Shaping a minibinder for a bacterial DUF2442 domain-containing protein

The target is a bacterial DUF2442 domain-containing protein, or possibly one domain of it: MPRPIQVKPLENYRIWVKFSDGVEGTIDLSYLVGHGVFALWNDYQEFQKVRIGSSGEIAWSEDIDICPDAIYLKITGQKPEDLFPRLRELSVQHA

We start from this 88-residue minibinder: SKEEIYEKLKEKGKEVMGKLLPDGAEIVEKVFEFVLKHIKPEDPFDLLRPATVVLNEVLKRKGVSELEADIASIIFYKKLRKLAEKLQ

Folding the sequences together gives this model.
């Protein structure tokens, strides 16, 4: 799996991320603002502290970590099955 | 050992998700079964990335909203990553 190599905060709760395979893009995280631990982002200076952590996580302070694979899927528009084809076989029946 | 660490991560995940969702522990059990069988991660951090993505997808397939599934999987990832770091 590609790993994040660069991240920058943007306006309006967006971030730009670049991955080791050359994939890059902007994602909008505003839908999270105010929910639980994301109340931290009510202070926009805290949102601006986004960094790549020592384990490759996309992180804000000690309180918020986002899995880089989740960010990669949002940037590329890929489905989880595109990363893990066997997920097509793990179906949840609609009751 | 690696297997002991994975078992501890699974049990932590069941604890975390069981507090967030009624069938959360059961979902985590299935997520770990899938990841260990099909992805066969070489270390705890290579486990947690696919586990988080698979968990998020399973929640969405079960009808959990995008917002709730994303928040739950973010909490899951953080708690397990912190434990994995402690166990290393």
């Amino acid at each position: 799996m590609p790993r994040p190599i660069q991240v920058k905060p943007l306006e309006n709760y967006r971030i730009w991320v670049k991955f080791s395979d050359g994939v890059e893009g902007t994602i909008d995280l505003s839908y999270l603002v105010g929910h639980g631990v994301f109340a931290l982002w009510n202070d926009y200076q805290e949102f601006q502290k986004v960094r790549i952590g020592s384990s490759g996580e996309i992180a804000w302070s000690e309180d918020i970590d986002i899995c880089p694979d989740a960010i990669y899927l949002k940037i590329t528009g890929q489905k989880p099955e595109d990363l893990f084809p066997r997920l097509r076989e793990l179906s949840v029946q609609h009751a | 050992s690696k297997e002991e660490i994975y078992e501890k991560l699974k049990e932590k995940g069941k604890e975390v998700m069981g507090k967030l969702l009624p069938d959360g522990a059961e979902i985590v059990e299935k997520v770990f079964e899938f990841v260990l069988k099909h992805i066969k991660p070489e270390d705890p951090f290579d486990l947690l990335r696919p586990a988080t993505v698979v968990l998020n997808e399973v929640l969405k397939r079960k009808g959990v909203s995008e917002l709730e599934a994303d928040i739950a999987s973010i909490i899951f990832y953080k708690k397990l990553r912190k434990l994995a770091e402690k166990l290393q």

The binder meets the site with three helices. Its helix 4 lies along the target's Tyr31, His35 and Phe38 and an acidic stretch from Glu57 to Asp65. Helix 3 covers the target's Cys67, Asp69, Leu73 and Pro80, while helix 2 rests against the target from Phe84 to Leu90. All structures here are modeled, so every effect on binding is a prediction and not a measurement. Each design mutates the best binder so far, which we call the template.

We begin with L67I, and predicted binding is essentially unchanged. The binder's Leu67, on helix 4, lies against the target's Tyr31 and His35. Isoleucine, equally large and hydrophobic, reaches both rings too. The starting design remains the template.

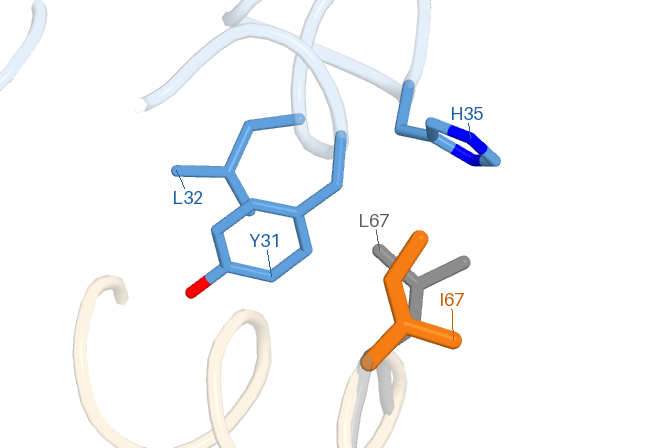
L67I beside the target's Tyr31, Leu32 and His35, with the old side chain gray, the new one orange and target residues blue. Dashes in these pictures mark polar contacts in a single prediction; a bond that most other predictions lack is treated as absent in the text.

F34L+D70R underperforms in silico. On helix 2, Phe34 touches the target's Arg86, Leu87 and Leu90, whereas leucine reaches only Leu90. On helix 4, Asp70 makes a hydrogen bond to the target's Tyr31 and a salt bridge to its Lys74. Arginine still leans on Tyr31 but makes neither polar interaction. Either mutation could be responsible, and we keep neither.

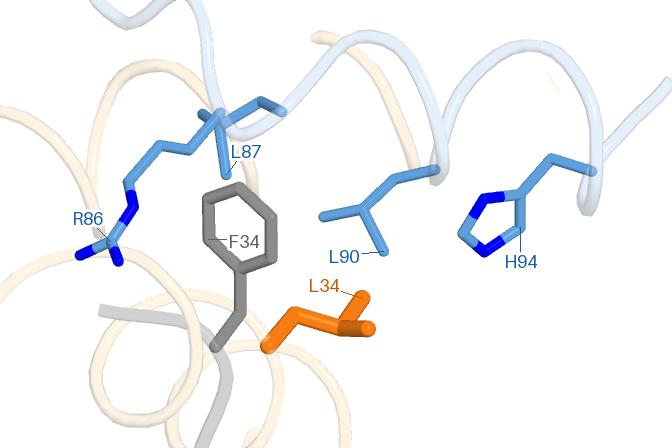
F34L with the target's Arg86, Leu87, Leu90 and His94.

R61K ranks about level with the template. Arg61, on helix 3, pairs with the target's Glu81, touches Val92 and hydrogen bonds to the backbone of Leu87 and Leu90. Lysine finds no lasting partner. The contacts do not explain why this costs so little, and Arg61 stays.

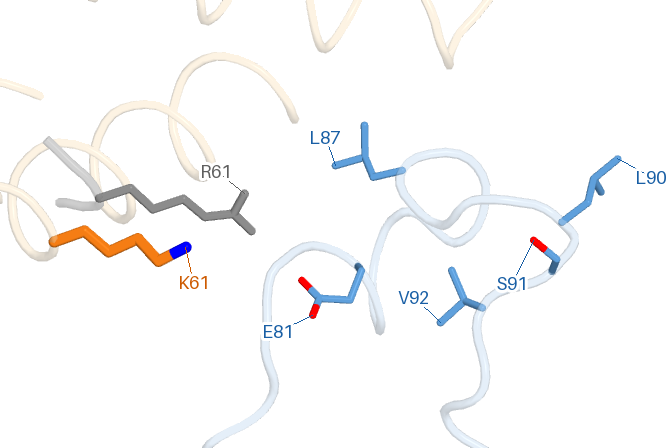
R61K with the target's Glu81, Leu87, Leu90 and Val92.

K78S+E85K is predicted to bind more tightly. Both positions are on helix 4, by the target's acidic stretch. Lys78 reaches the backbone of the target's Glu62 and Asp63, while the short serine bonds to Asp65 instead. Glu85 hydrogen bonds to the target's Ser55 but sits near its Glu57, like charge against like. Lys85 has no stable contact, so any benefit there may come from relieving repulsion. The binder's Lys82 also gains a salt bridge to the target's Asp63. We cannot divide the credit, and both mutations enter the template.

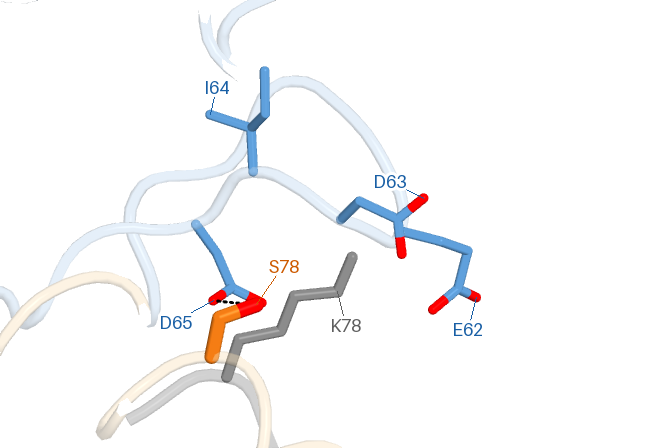
K78S with the target's Glu62, Asp63, Ile64 and Asp65.

With F45T+Y77R, predicted binding is much weaker. Phe45, on helix 3, rests on the target's Ser55, which threonine only grazes. Tyr77, on helix 4, spreads across the target's Glu57, Asp65, Ile66 and Cys67. Arginine retains Cys67 and forms a salt bridge to Asp65, but the binder's Ser78 loses its bond to that same aspartate. The new charge pair apparently cannot offset the combined losses, and the template stands.

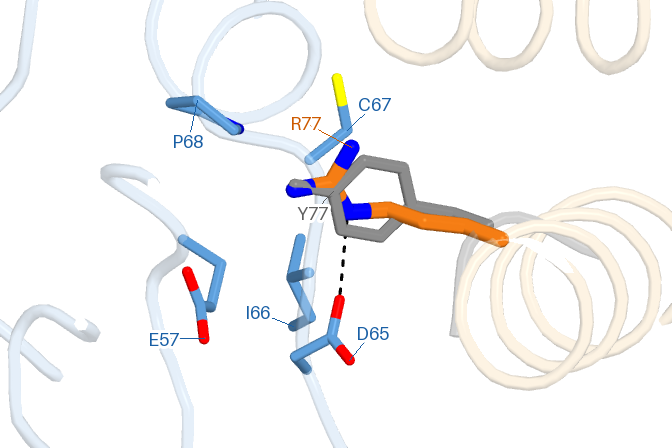
Y77R with the target's Glu57, Asp65, Ile66 and Cys67.

P50I+L67N ranks far lower and is set aside. At position 50 on helix 3, isoleucine touches the target's Phe84 as proline does. The polar Asn67 keeps the target's Tyr31 but loses His35. Meanwhile, helix 2 gives up contacts with the target's Phe84 and Arg86, so the cost could arise in either region.

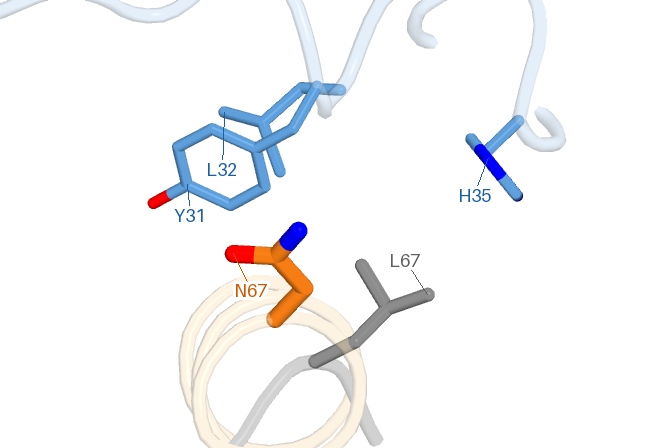
L67N with the target's Tyr31, Leu32 and His35.

F34E+S78T outperforms the template in silico. Glu34, like leucine earlier, touches only the target's Leu90, which suggests the aromatic ring is dispensable. Threonine adds a methyl group at position 78, fits against the target's Asp63 and Asp65, and hydrogen bonds to the backbone of Asp65. Elsewhere, the binder's Glu57 gains a salt bridge to the target's Lys79. A closer fit at 78 is a plausible reason, though neither mutation is tested alone. Both are carried forward.

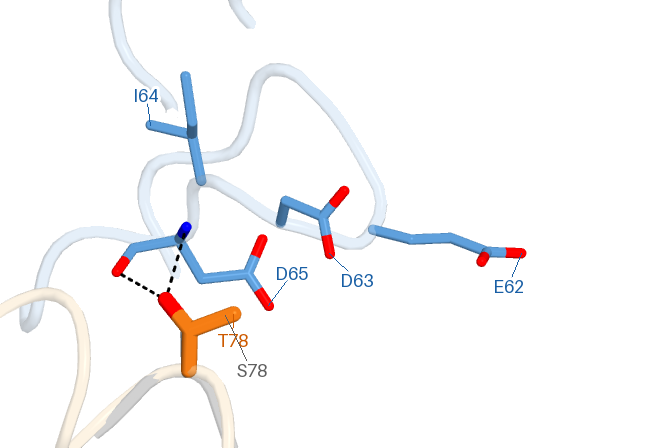
S78T with the target's Glu62, Asp63, Ile64 and Asp65.

R61K+L67T makes little difference to predicted binding. Lys61 again gives up the salt bridge to the target's Glu81, while staying against His94. Thr67 loses the target's Leu32, which the binder's Ile71 picks up, and it keeps contact with both Tyr31 and His35 on the target. Covering those two rings may be enough at this position. The template is unchanged.

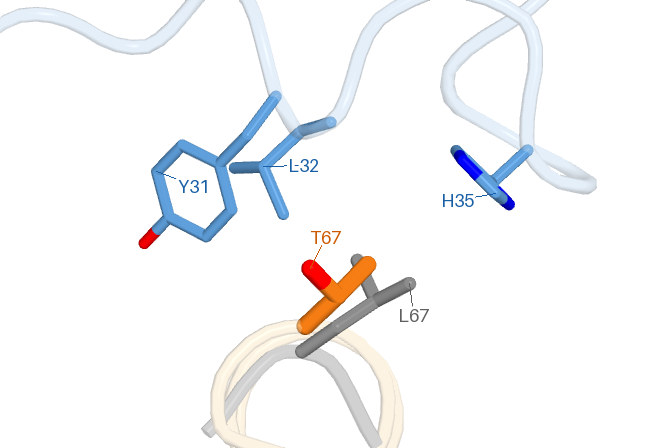
L67T with the target's Tyr31, Leu32 and His35.

R61I+D70A is predicted to bind far more weakly. Ile61 cannot pair with the target's Glu81 and hardly reaches His94. Ala70 still touches the target's Tyr31, but has no carboxylate to bond with it or with Lys74. Since R61K sheds the Glu81 bridge without evident cost, suspicion falls on the loss of Asp70, although isoleucine may add a penalty of its own. We keep the template.

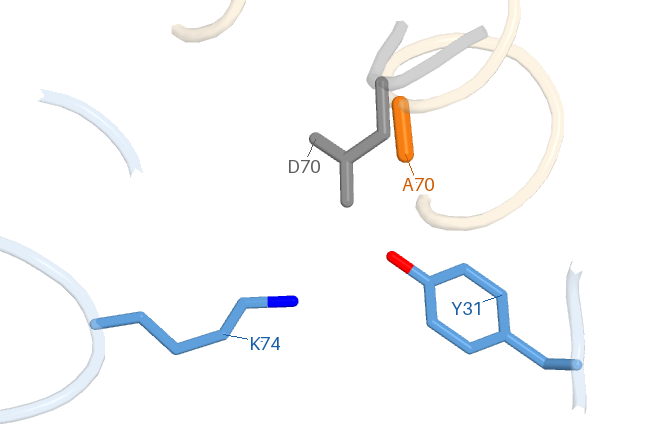
D70A with the target's Tyr31 and Lys74.

With P50K, predicted binding is stronger. Lysine preserves proline's contact with the target's Phe84 and adds a salt bridge to Asp69, which the binder's Arg49 already engages. A hydrocarbon stem with a positive tip seems well suited to a spot between an aromatic ring and an acid. Removing proline may also favor the helix, though that does not rescue the earlier design containing P50I. Here the gain belongs to a single mutation, and Lys50 joins the template.

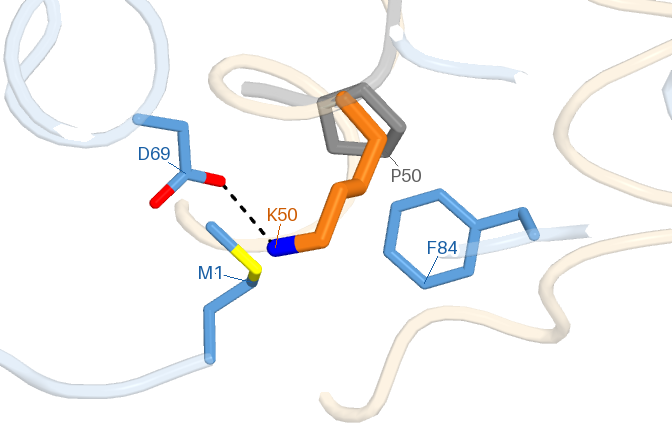
P50K with the target's Met1, Asp69 and Phe84.

R49N+Y77N performs on a par with the template in silico. Asn49, on helix 3, still lies against the target's Cys67, Pro68 and Asp69, but without arginine's salt bridge. Asn77 trades much of tyrosine's broad contact for hydrogen bonds to the side chain and backbone of the target's Asp65, while retaining Cys67. Those bonds may compensate for what is lost. Neither mutation is adopted.

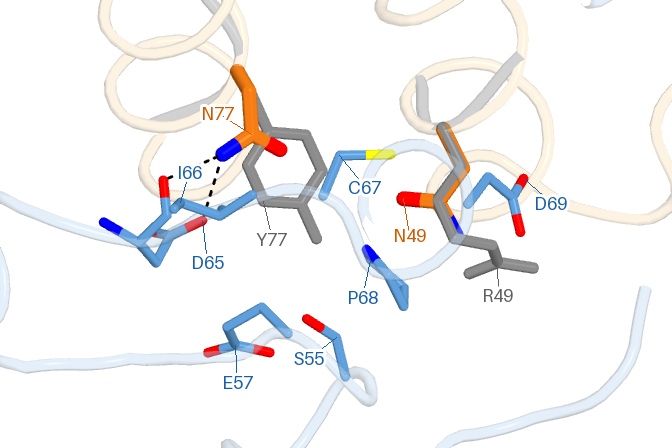
R49N+Y77N with target residues including Asp65, Cys67, Pro68 and Asp69.

T52F+Y77W underperforms by a wide margin in silico. Thr52, on helix 3, touches the target's Cys67, and phenylalanine extends to Ala70. Trp77 covers the target from Asp65 to Pro68 and hydrogen bonds to Asp65, but leaves the target's Glu57. The binder's Val53, meanwhile, loses the target's Asp69 and Ala70. Two enlarged side chains around Cys67 may crowd the interface, and the pair is dropped.

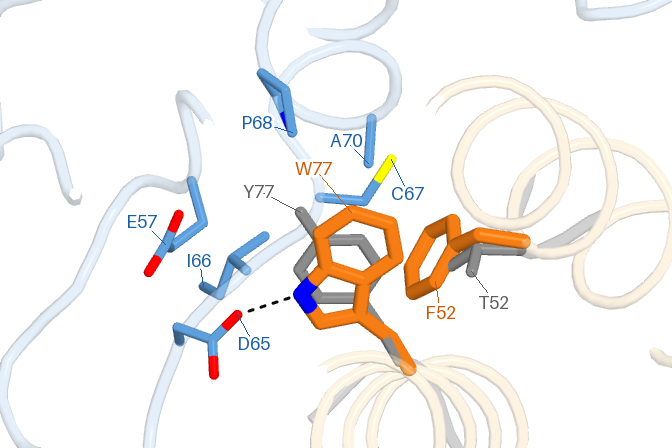
T52F+Y77W with the target's Glu57, Asp65, Ile66, Cys67, Pro68 and Ala70.

For E57K+D70G, predicted binding is far weaker. On helix 3, the binder's Glu57 pairs with the target's Lys79 but sits near Glu81. Lysine pairs with Glu81 instead, which looks like a fair exchange. Gly70, however, loses both the hydrogen bond to the target's Tyr31 and the bridge to Lys74, and glycine tends to destabilize helices. Position 70 is again the likelier cause, and the template holds.

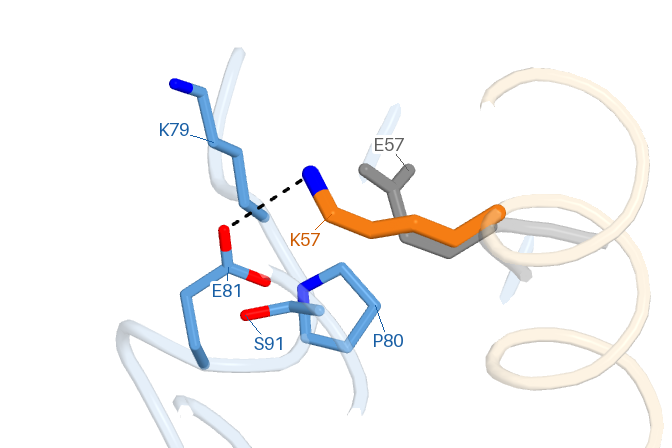
E57K with the target's Lys79, Pro80, Glu81 and Ser91.

V53R+L67I ranks much lower and is discarded. Ile67 keeps the same partners and was neutral on its own, which points to position 53. Val53, on helix 3, nestles among the target's Asp69, Ala70, Leu73 and Pro80. Arginine exchanges Pro80 for Phe84, and the binder's Lys50 and Glu57 both lose their salt bridges. A long, charged side chain probably fits poorly in this mostly nonpolar spot.

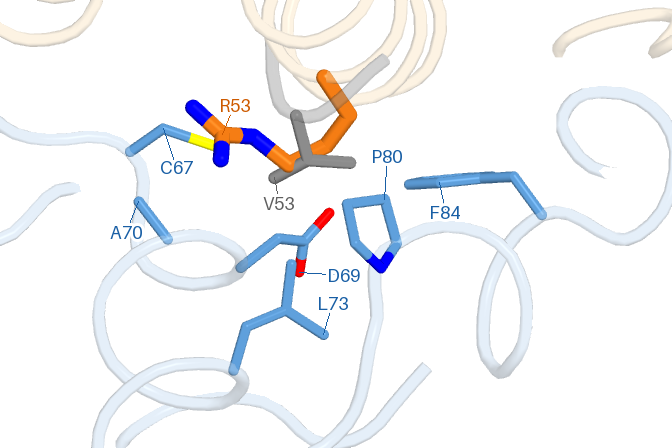
V53R with the target's Asp69, Ala70, Leu73, Pro80 and Phe84.

K62R leaves predicted binding about where it was. Both side chains are long and positive, and both reach from helix 3 to the target's His94. A hydrogen bond from the binder's backbone to that histidine disappears with little apparent consequence. Lys62 stays.

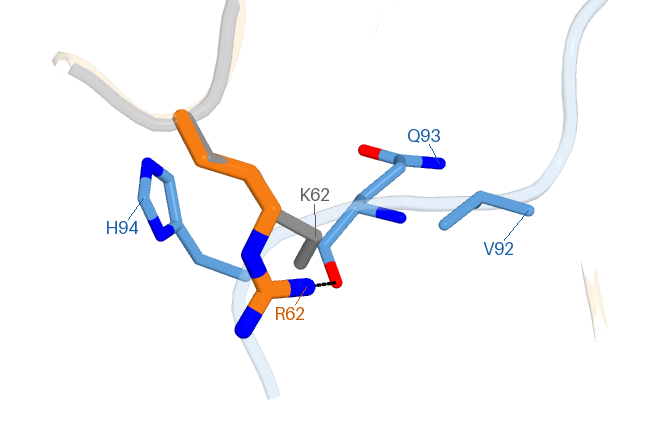
K62R with the target's Val92, Gln93 and His94.

V53W+E57Y is predicted to bind more weakly. Trp53 loses the target's Ala70 while reaching Leu83 and Phe84. Tyr57 gives up the bridge to the target's Lys79, lies along Pro80, Glu81 and Leu87, and bonds to the backbone of Leu87. Helix 2 gains contacts too, but the binder's Lys50 loses both Asp69 and Phe84 on the target. The large rings may displace more useful interactions than they add, and neither is kept.

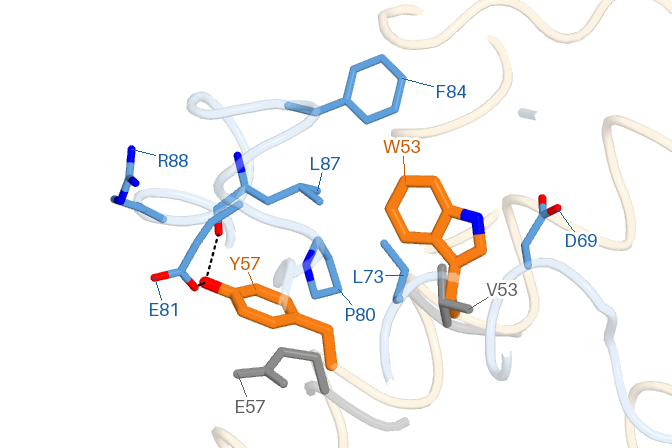
V53W+E57Y with target residues including Asp69, Leu73, Pro80, Phe84 and Leu87.

The best design overall is therefore the template established by P50K. It differs from the start by F34E+P50K+K78T+E85K and is predicted to bind far more tightly. Its sequence is: SKEEIYEKLKEKGKEVMGKLLPDGAEIVEKVFEEVLKHIKPEDPFDLLRKATVVLNEVLKRKGVSELEADIASIIFYTKLRKLAKKLQ

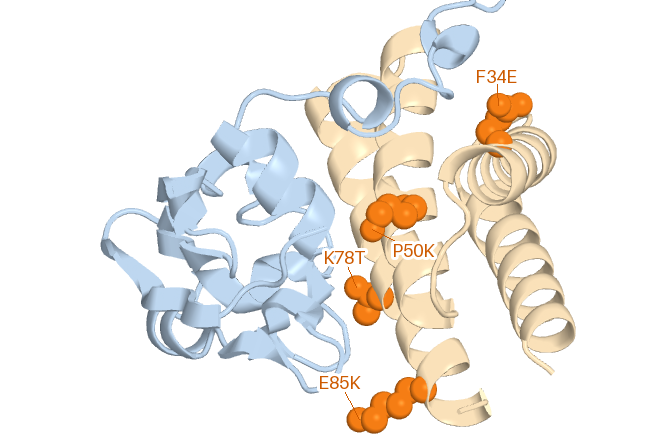
The whole final complex, with the target pale blue, the binder pale orange and side chains that differ from the start as orange spheres.

So what does this target want from a binder? On helix 3, the predictions favor a compact hydrophobic residue, Val53, against the target's Ala70, Leu73 and Pro80, with Lys50 nearby to pair with the target's Asp69. On helix 4, they favor Asp70, whose carboxylate engages the target's Tyr31 and Lys74. Every design replacing the binder's Val53 or Asp70 ranks lower, although each carries a second mutation.

Along the target's acidic stretch, the predictions favor a small hydroxyl-bearing residue at binder position 78 together with lysine in place of glutamate at 85, while the binder's Arg81 and Lys82 supply salt bridges. Position 77 appears to accept either tyrosine's broad contact or asparagine's hydrogen bonds. Position 67 suits a side chain that reaches both Tyr31 and His35 on the target. Position 34 can do without its ring, and 61 and 62 take either lysine or arginine.

The predictions argue against stripping the acid from binder position 70, putting a long or bulky residue at 53, or enlarging 52 and 77 together. On this surface, a new contact seems most useful when it leaves the important interactions around it intact.